# Nanobody mutations against ATP synthase subunit delta

The target is ATP synthase subunit delta from Bacteroidota: MSSFRLASRYSKSLLELAQEHNALETVYTEVLGIHALVVASKELKLFLKSPIILPDKKLSVLKKLFDGKVSELTYKFLELLVKKGRETYLPEITAAFIEQYKALKHITTVTLTSATKLDTATVETIVSTLKKQANLATIDLNEVVDESLIGGFILQYGDKQVDASVSRSLQHLSNAVIDDSYVKKY

The starting nanobody, numbered sequentially like the target, is: QVQLVESGGGLVQPGGSLRLSCAASGSFFRFFSHGWYRQAPGKQRELVAHITSDGSTRYADSVKGRFTISRDNAKNTVYLQMNSLKPEDTAVYYCNENPGPPGSFIYDDNGELTSWGQGTQVTVSS

All structures and outcomes here reflect how a computational model sees the interface, and none is a laboratory measurement.

## Step 1: Phe28 to Lys and Phe31 to Met

These two CDR1 mutations make predicted binding much weaker than for the parent sequence (the best design so far), and both are discarded. Binder Phe28 originally rests against target Glu30, Gly33 and Val70, and Phe31 against target Ala36 and Leu37. The variant cannot be placed reliably. This largely nonpolar patch probably suits aromatic rings better than flexible or charged side chains.

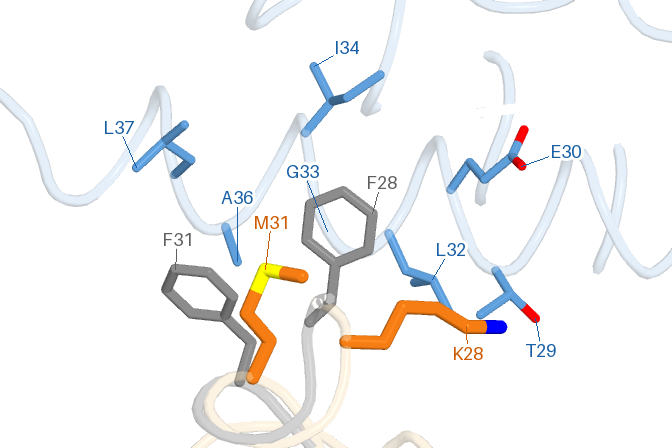
Phe28 to Lys and Phe31 to Met, overlaid on the parent pose near target Gly33, Ala36 and Leu37, with old side chains gray, new ones orange and target residues blue. Throughout, dashed lines are the polar contacts of just the one model drawn; the text counts only contacts that most of the models share.

## Step 2: Asp108 to Asn and Asp109 to Lys

Predicted affinity falls sharply with this CDR3 pair, so the parent sequence stays. Binder Asn108 still touches target Thr138 but lacks the aspartate's hydrogen bond. Binder Lys109 gives up the salt bridge to target Lys131 and only grazes target Glu124. Bringing a positive charge toward Lys131 may be part of the cost.

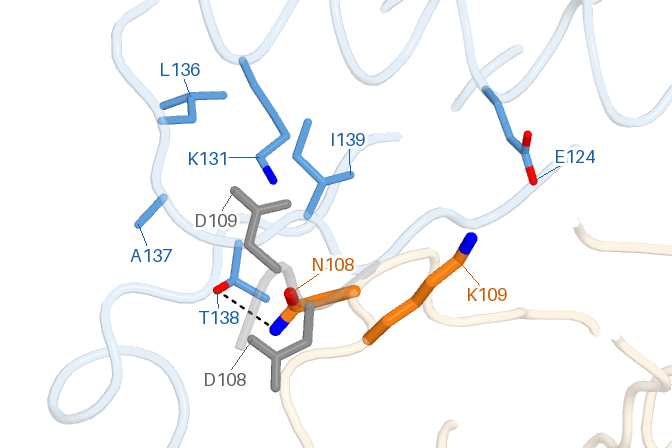
Asp108 to Asn and Asp109 to Lys beside target Glu124, Lys131 and Thr138.

## Step 3: Phe105 to Pro, Asp109 to Thr and Leu113 to Arg

This combination is expected to reduce affinity greatly and is dropped. No dependable pose emerges. In the parent, binder Phe105 makes a backbone hydrogen bond with target Leu141, which proline could disrupt because it has no amide hydrogen. The mutations also remove the charge that pairs with target Lys131 and put arginine where binder Leu113 meets target Ile107 and Thr138.

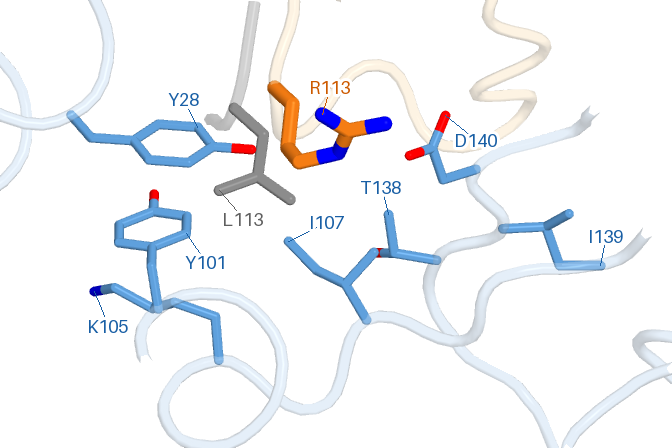
Leu113 to Arg among target Tyr101, Lys105, Ile107 and Thr138.

## Step 4: Phe32 to Asn and Phe105 to Trp

Predicted binding is essentially unchanged, and the parent sequence is retained. Binder Asn32 only brushes target Thr29 and Leu32, where phenylalanine packed, and binder Leu113 loses contact with target Thr138. Binder Trp105 preserves the backbone bond to target Leu141. Neither phenylalanine appears indispensable, although opposing effects could cancel.

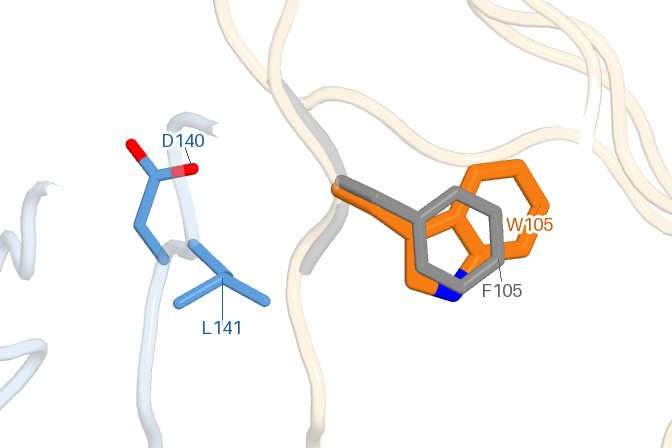
Phe105 to Trp next to target Asp140 and Leu141.

## Step 5: Asp54 to Ser and Ser104 to Thr

Predicted binding becomes far weaker, and neither mutation is kept. Binder position 54, in CDR2, has no stable target contact before or after. In CDR3, Thr104 fails to reproduce the serine's hydrogen bond to target Asp140. The pose moves, costing binder Asp108 its bond to target Thr138 and Asp109 its packing against target Lys131. Threonine's extra methyl group may fit poorly here.

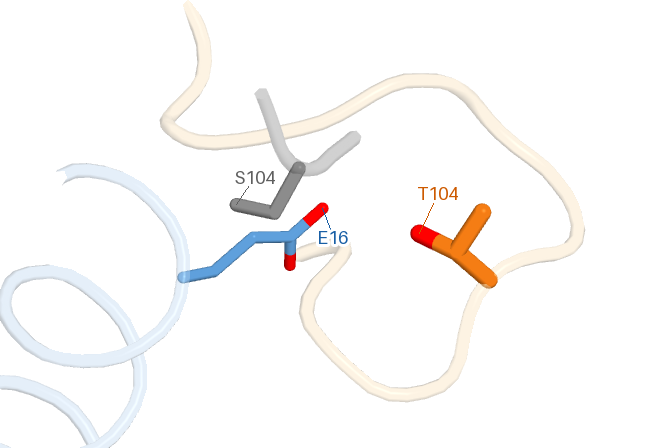
Ser104 to Thr, with the old binder overlaid on the new pose and target Glu16 drawn.

## Step 6: Pro101 to Leu, Gly103 to Ala and Asp108 to Ser

A steep fall in predicted affinity rules out this set. The parent's Pro101 lies against target Lys102, its Gly103 skims target Leu141 and Asn142, and its Asp108 bonds to target Thr138. The variant's position is uncertain. Replacing both a proline and a glycine could reshape CDR3, but no single cause can be assigned.

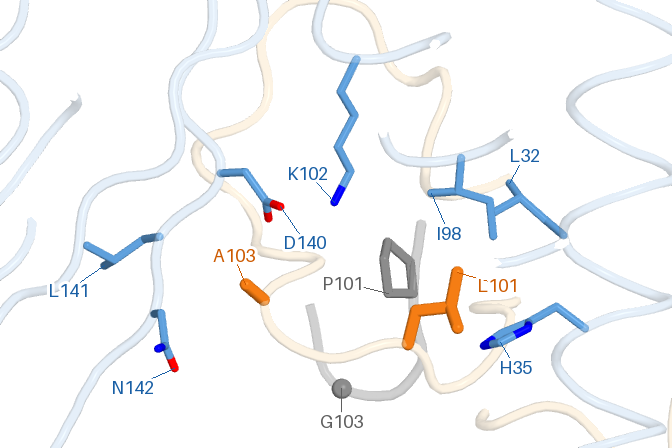
Pro101 to Leu and Gly103 to Ala near target Lys102, Leu141 and Asn142.

## Step 7: Ile106 to Ala, Tyr107 to Arg and Asp109 to Thr

These CDR3 mutations are expected to reduce affinity severely and are set aside. In the parent, binder Ile106 contacts target Asp140 and binder Asp109 pairs with target Lys131. Binder Tyr107 covers target Val127 and Leu141 while its backbone bonds to target Lys131 and Ile139. The variant finds no convincing pose, plausibly because it sheds nonpolar packing and adds positive charge near Lys131.

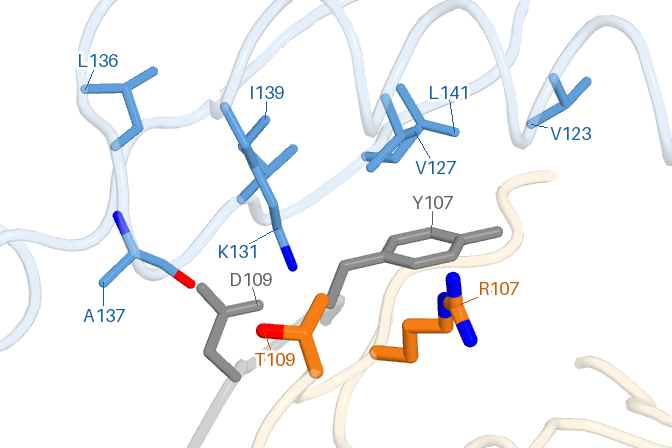
Tyr107 to Arg and Asp109 to Thr, overlaid on the parent pose near target Val127, Lys131 and Leu141.

## Step 8: Phe32 to Arg and Asp54 to Gly

Predicted affinity rises, and this variant becomes the parent sequence. Binder Arg32 keeps the packing against target Leu32, though not Thr29, while Gly54 makes no lasting contact. Binder Phe28 trades target Glu30 for the nonpolar Leu37 and Phe66, and binder Ser56 gains a hydrogen bond to target Lys117. Target Thr138 loses its bond to binder Asp108 and its contact with binder Leu113. Better seating of Phe28 may explain the gain, which cannot be credited to either mutation alone.

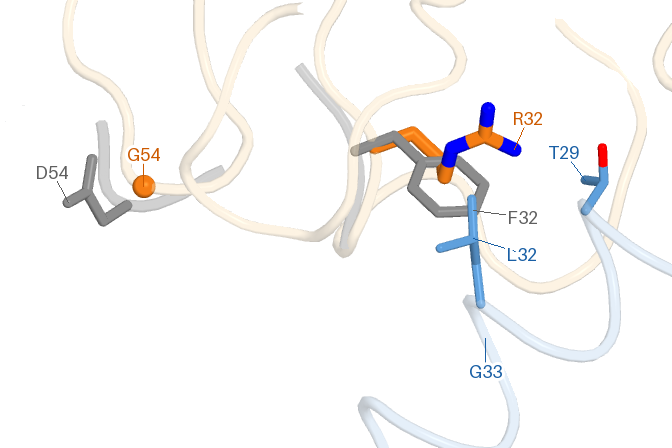
Phe32 to Arg and Asp54 to Gly, with target Thr29, Leu32 and Gly33.

## Step 9: Pro99 to Tyr, Pro102 to Gly and Asp108 to Glu

With these three CDR3 mutations, predicted binding is much weaker, so the step 8 sequence stands. In that parent, the backbone of binder Pro99 bonds to target Tyr28, Pro102 lightly touches target Ala36, and Asp108 rests on target Thr138. The variant has no well-defined pose, and these modest contacts do not explain the loss.

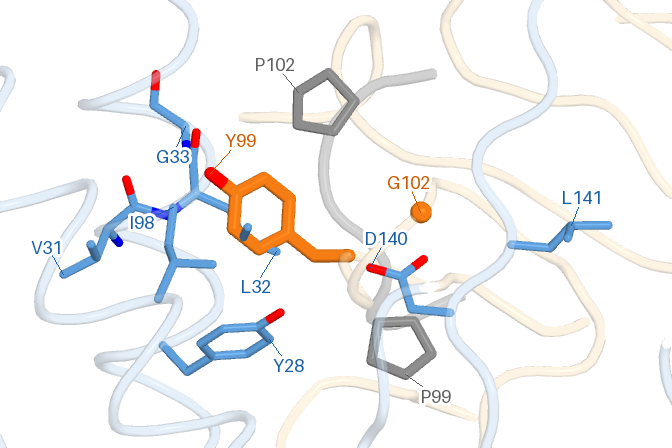
Pro99 to Tyr and Pro102 to Gly, overlaid on the parent pose near target Tyr28, Leu32 and Gly33.

## Step 10: Arg32 to Leu, Tyr107 to Val and Leu113 to Ile

Predicted affinity falls steeply, and the variant is rejected. Its placement is unresolved. The parent's Arg32 contacts target Leu32, and its Leu113 contacts target Lys105 and Ile107. Valine at binder position 107 is probably too short to span target Val127 and Leu141 as tyrosine does, though all three mutations may contribute.

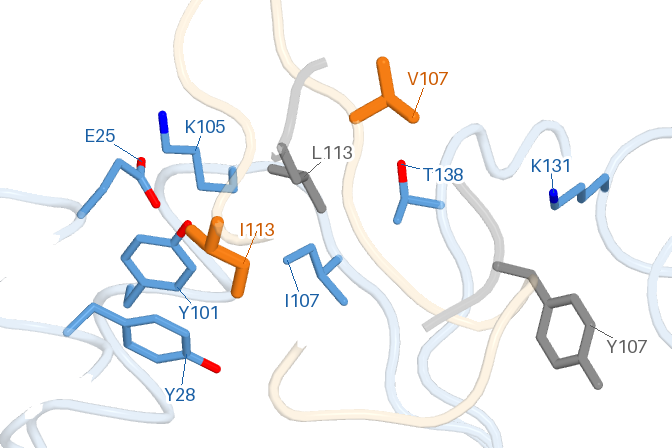
Tyr107 to Val and Leu113 to Ile, overlaid on the parent pose near target Lys105, Ile107 and Lys131.

## Step 11: Arg32 to Ile and Ser104 to Thr

The pair is expected to reduce affinity markedly and is not adopted. No trustworthy pose replaces the parent's, in which binder Arg32 meets target Leu32 and binder Ser104 bonds to target Asp140 and touches Asn142. Thr104 also accompanies the loss in step 5, suggesting that branching is unwelcome there, although it is not tested alone.

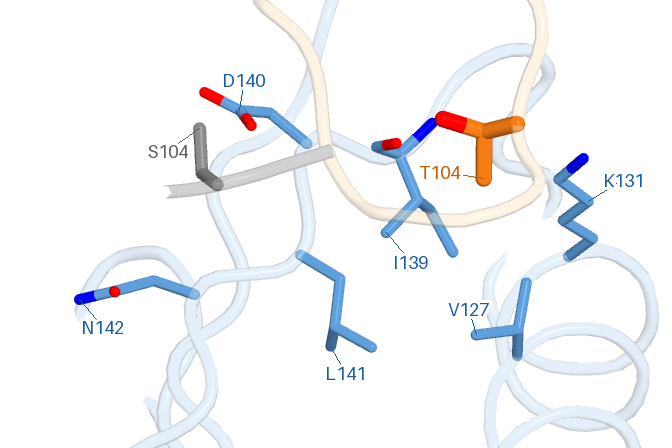
Ser104 to Thr, overlaid on the parent pose beside target Asp140, Leu141 and Asn142.

## Step 12: Arg30 to Ser, Pro99 to Tyr and Asp108 to Glu

Predicted binding is far weaker, leaving the parent sequence in place. Binder Ser30 loses the arginine's faint contact with target Leu37. Binder Tyr99 packs against target Thr29 but lacks the backbone bond to target Tyr28, while binder Glu108 still touches target Thr138. Binder Glu112 gains a salt bridge to target Lys105 but approaches the like-charged target Glu25. Binder Gln1, Phe28 and Ser56 lose contacts with target Thr26, Leu37 and Lys117, respectively, and these scattered losses may outweigh the gains.

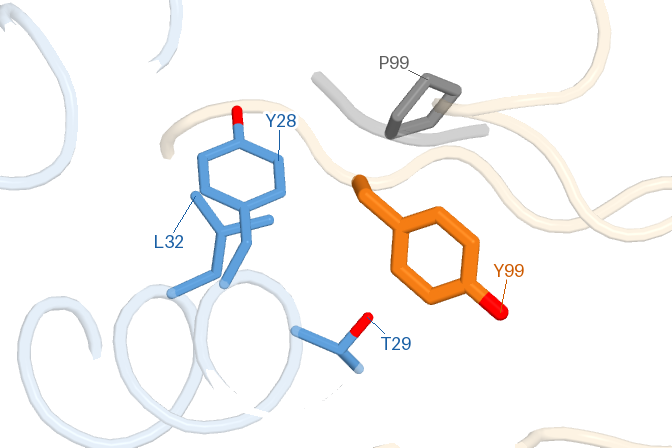
Pro99 to Tyr beside target Tyr28, Thr29 and Leu32.

## Step 13: Phe28 to Val and Leu113 to Ser

Shrinking these two side chains brings a large fall in predicted affinity, and both mutations are dropped. The parent's Phe28 sits against target Gly33, Leu37, Phe66 and Val70, and its Leu113 against target Lys105 and Ile107. The model cannot settle on a pose, perhaps because two separate patches lose nonpolar cover.

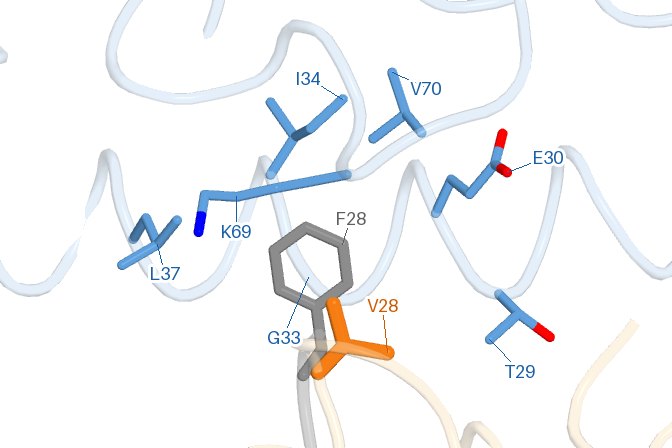
Phe28 to Val, overlaid on the parent pose near target Gly33, Leu37 and Val70.

## Step 14: Phe28 to Leu and Asp108 to Ile

These mutations are expected to reduce affinity substantially, and the parent sequence remains. The binding geometry becomes uncertain. Leucine keeps binder position 28 nonpolar but may not lie over target Gly33 as closely as a flat ring does. Binder Ile108 also removes a polar group beside target Thr138.

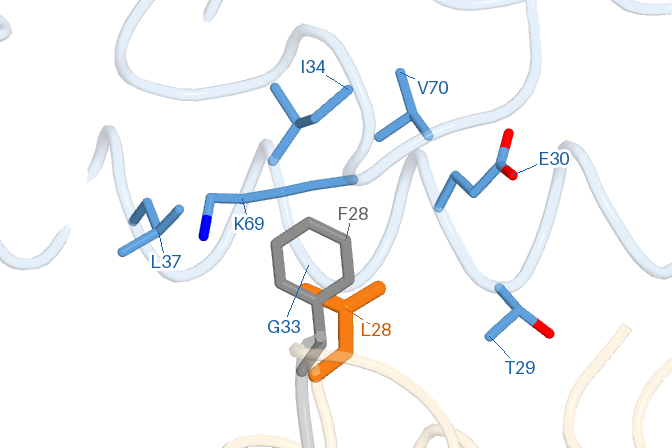
Phe28 to Leu, overlaid on the parent pose near target Gly33, Ile34 and Leu37.

## Step 15: Ser27 to Tyr, Phe28 to Leu and Arg58 to Leu

Predicted binding is much weaker, and the set is discarded. No clear pose is found. Besides losing the Phe28 ring, the binder puts a bulky residue where Ser27 bonds to the backbone of target Lys69. In CDR2, leucine cannot reproduce Arg58's hydrogen bonds to target Leu118 and Thr120 or its salt bridge to target Glu143.

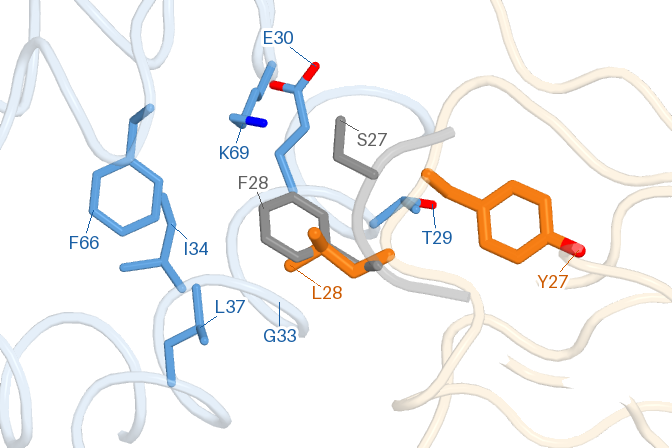
Ser27 to Tyr and Phe28 to Leu, overlaid on the parent pose near target Gly33, Phe66 and Lys69.

## Step 16: Pro99 to Tyr and Pro102 to Gly

This pair is expected to enhance affinity and is carried forward. Binder Tyr99 keeps the backbone bond to target Tyr28 and adds packing against target Thr29, whose backbone now bonds to binder Arg32. Binder Gly102 gives up only a marginal contact with target Ala36. The gains at Thr29 seem to outweigh lost contacts from binder Gln1, Phe28 and Ser56, and new like-charge approaches to target Lys117 and Asp119. Step 9 differs only by Asp108 to Glu, which points to that mutation as the liability there.

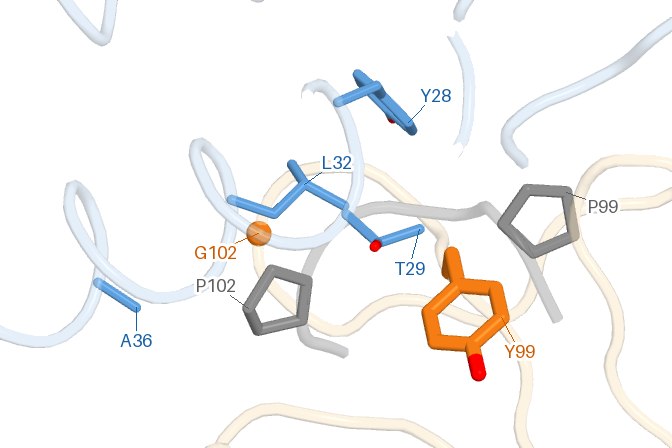
Pro99 to Tyr and Pro102 to Gly, with target Tyr28, Thr29 and Ala36.

## Step 17: Ser33 to Ala, Asp108 to Glu and Asp109 to Ser

Predicted affinity rises, and all three mutations join the parent sequence. Binder position 33 remains without a consistent target contact. Binder Glu108 loses the parent's hydrogen bond to target Thr138, and Ser109 loses the salt bridge to target Lys131, leaving both with only glancing contacts. These changes do not explain the gain. Given step 9, the effect of Glu108 appears to depend on the accompanying mutations.

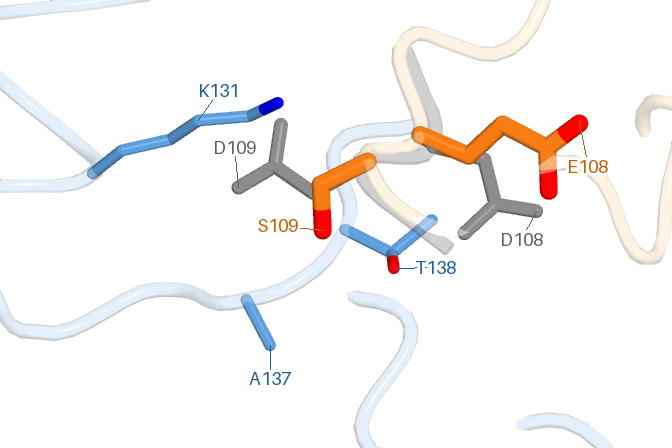
Asp108 to Glu and Asp109 to Ser near target Lys131, Ala137 and Thr138.

## The final design and the target's preferences

The best design combines the mutations of steps 8, 16 and 17. Its interface is modelled with confidence, and its predicted binding is much stronger than at the start: QVQLVESGGGLVQPGGSLRLSCAASGSFFRFRAHGWYRQAPGKQRELVAHITSGGSTRYADSVKGRFTISRDNAKNTVYLQMNSLKPEDTAVYYCNENYGPGGSFIYESNGELTSWGQGTQVTVSS

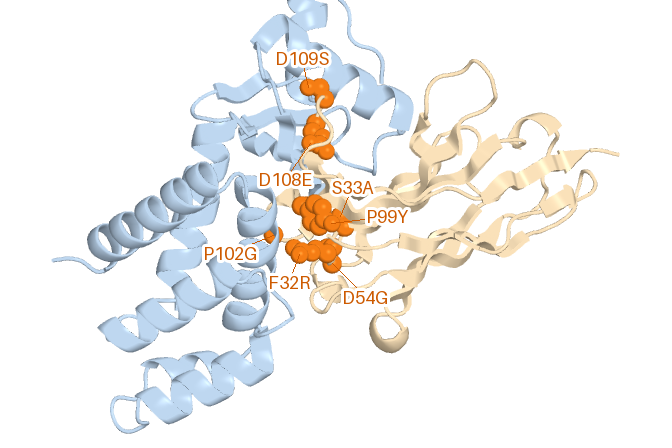
The final complex, with the target pale blue, the binder pale orange and side chains that differ from the start as orange spheres.

Because every step combines mutations, preferences at single positions are inferences. On the target's helical face, the predictions favor phenylalanine at binder position 28, against target Gly33, Ile34, Phe66 and Val70, and at 31, against target Ala36 and Leu37. Binder Arg32 and Tyr99 together engage target Thr29, with glycine accepted at binder 102. Binder Leu113 supplies nonpolar cover for target Tyr28 and Tyr101.

Along the target strand from Thr138 to Leu141, the predictions favor a small hydroxyl residue, binder Ser104, facing target Asp140, with nonpolar Ile106 alongside. Binder Tyr107 provides a large ring over target Val127 and Leu141 and a backbone bond to target Ile139. In CDR2, Arg58 offers the reach and charge to engage target Thr120 and Glu143. The salt bridge to target Lys131 is dispensable.

The changes to avoid, judging by the combinations predicted to bind more weakly, are loss of the rings at binder 28 or 107, threonine at 104, proline at 105, lysine at 109, and replacement of Arg58 or Leu113. Glu108 is favored only together with Ala33 and Ser109.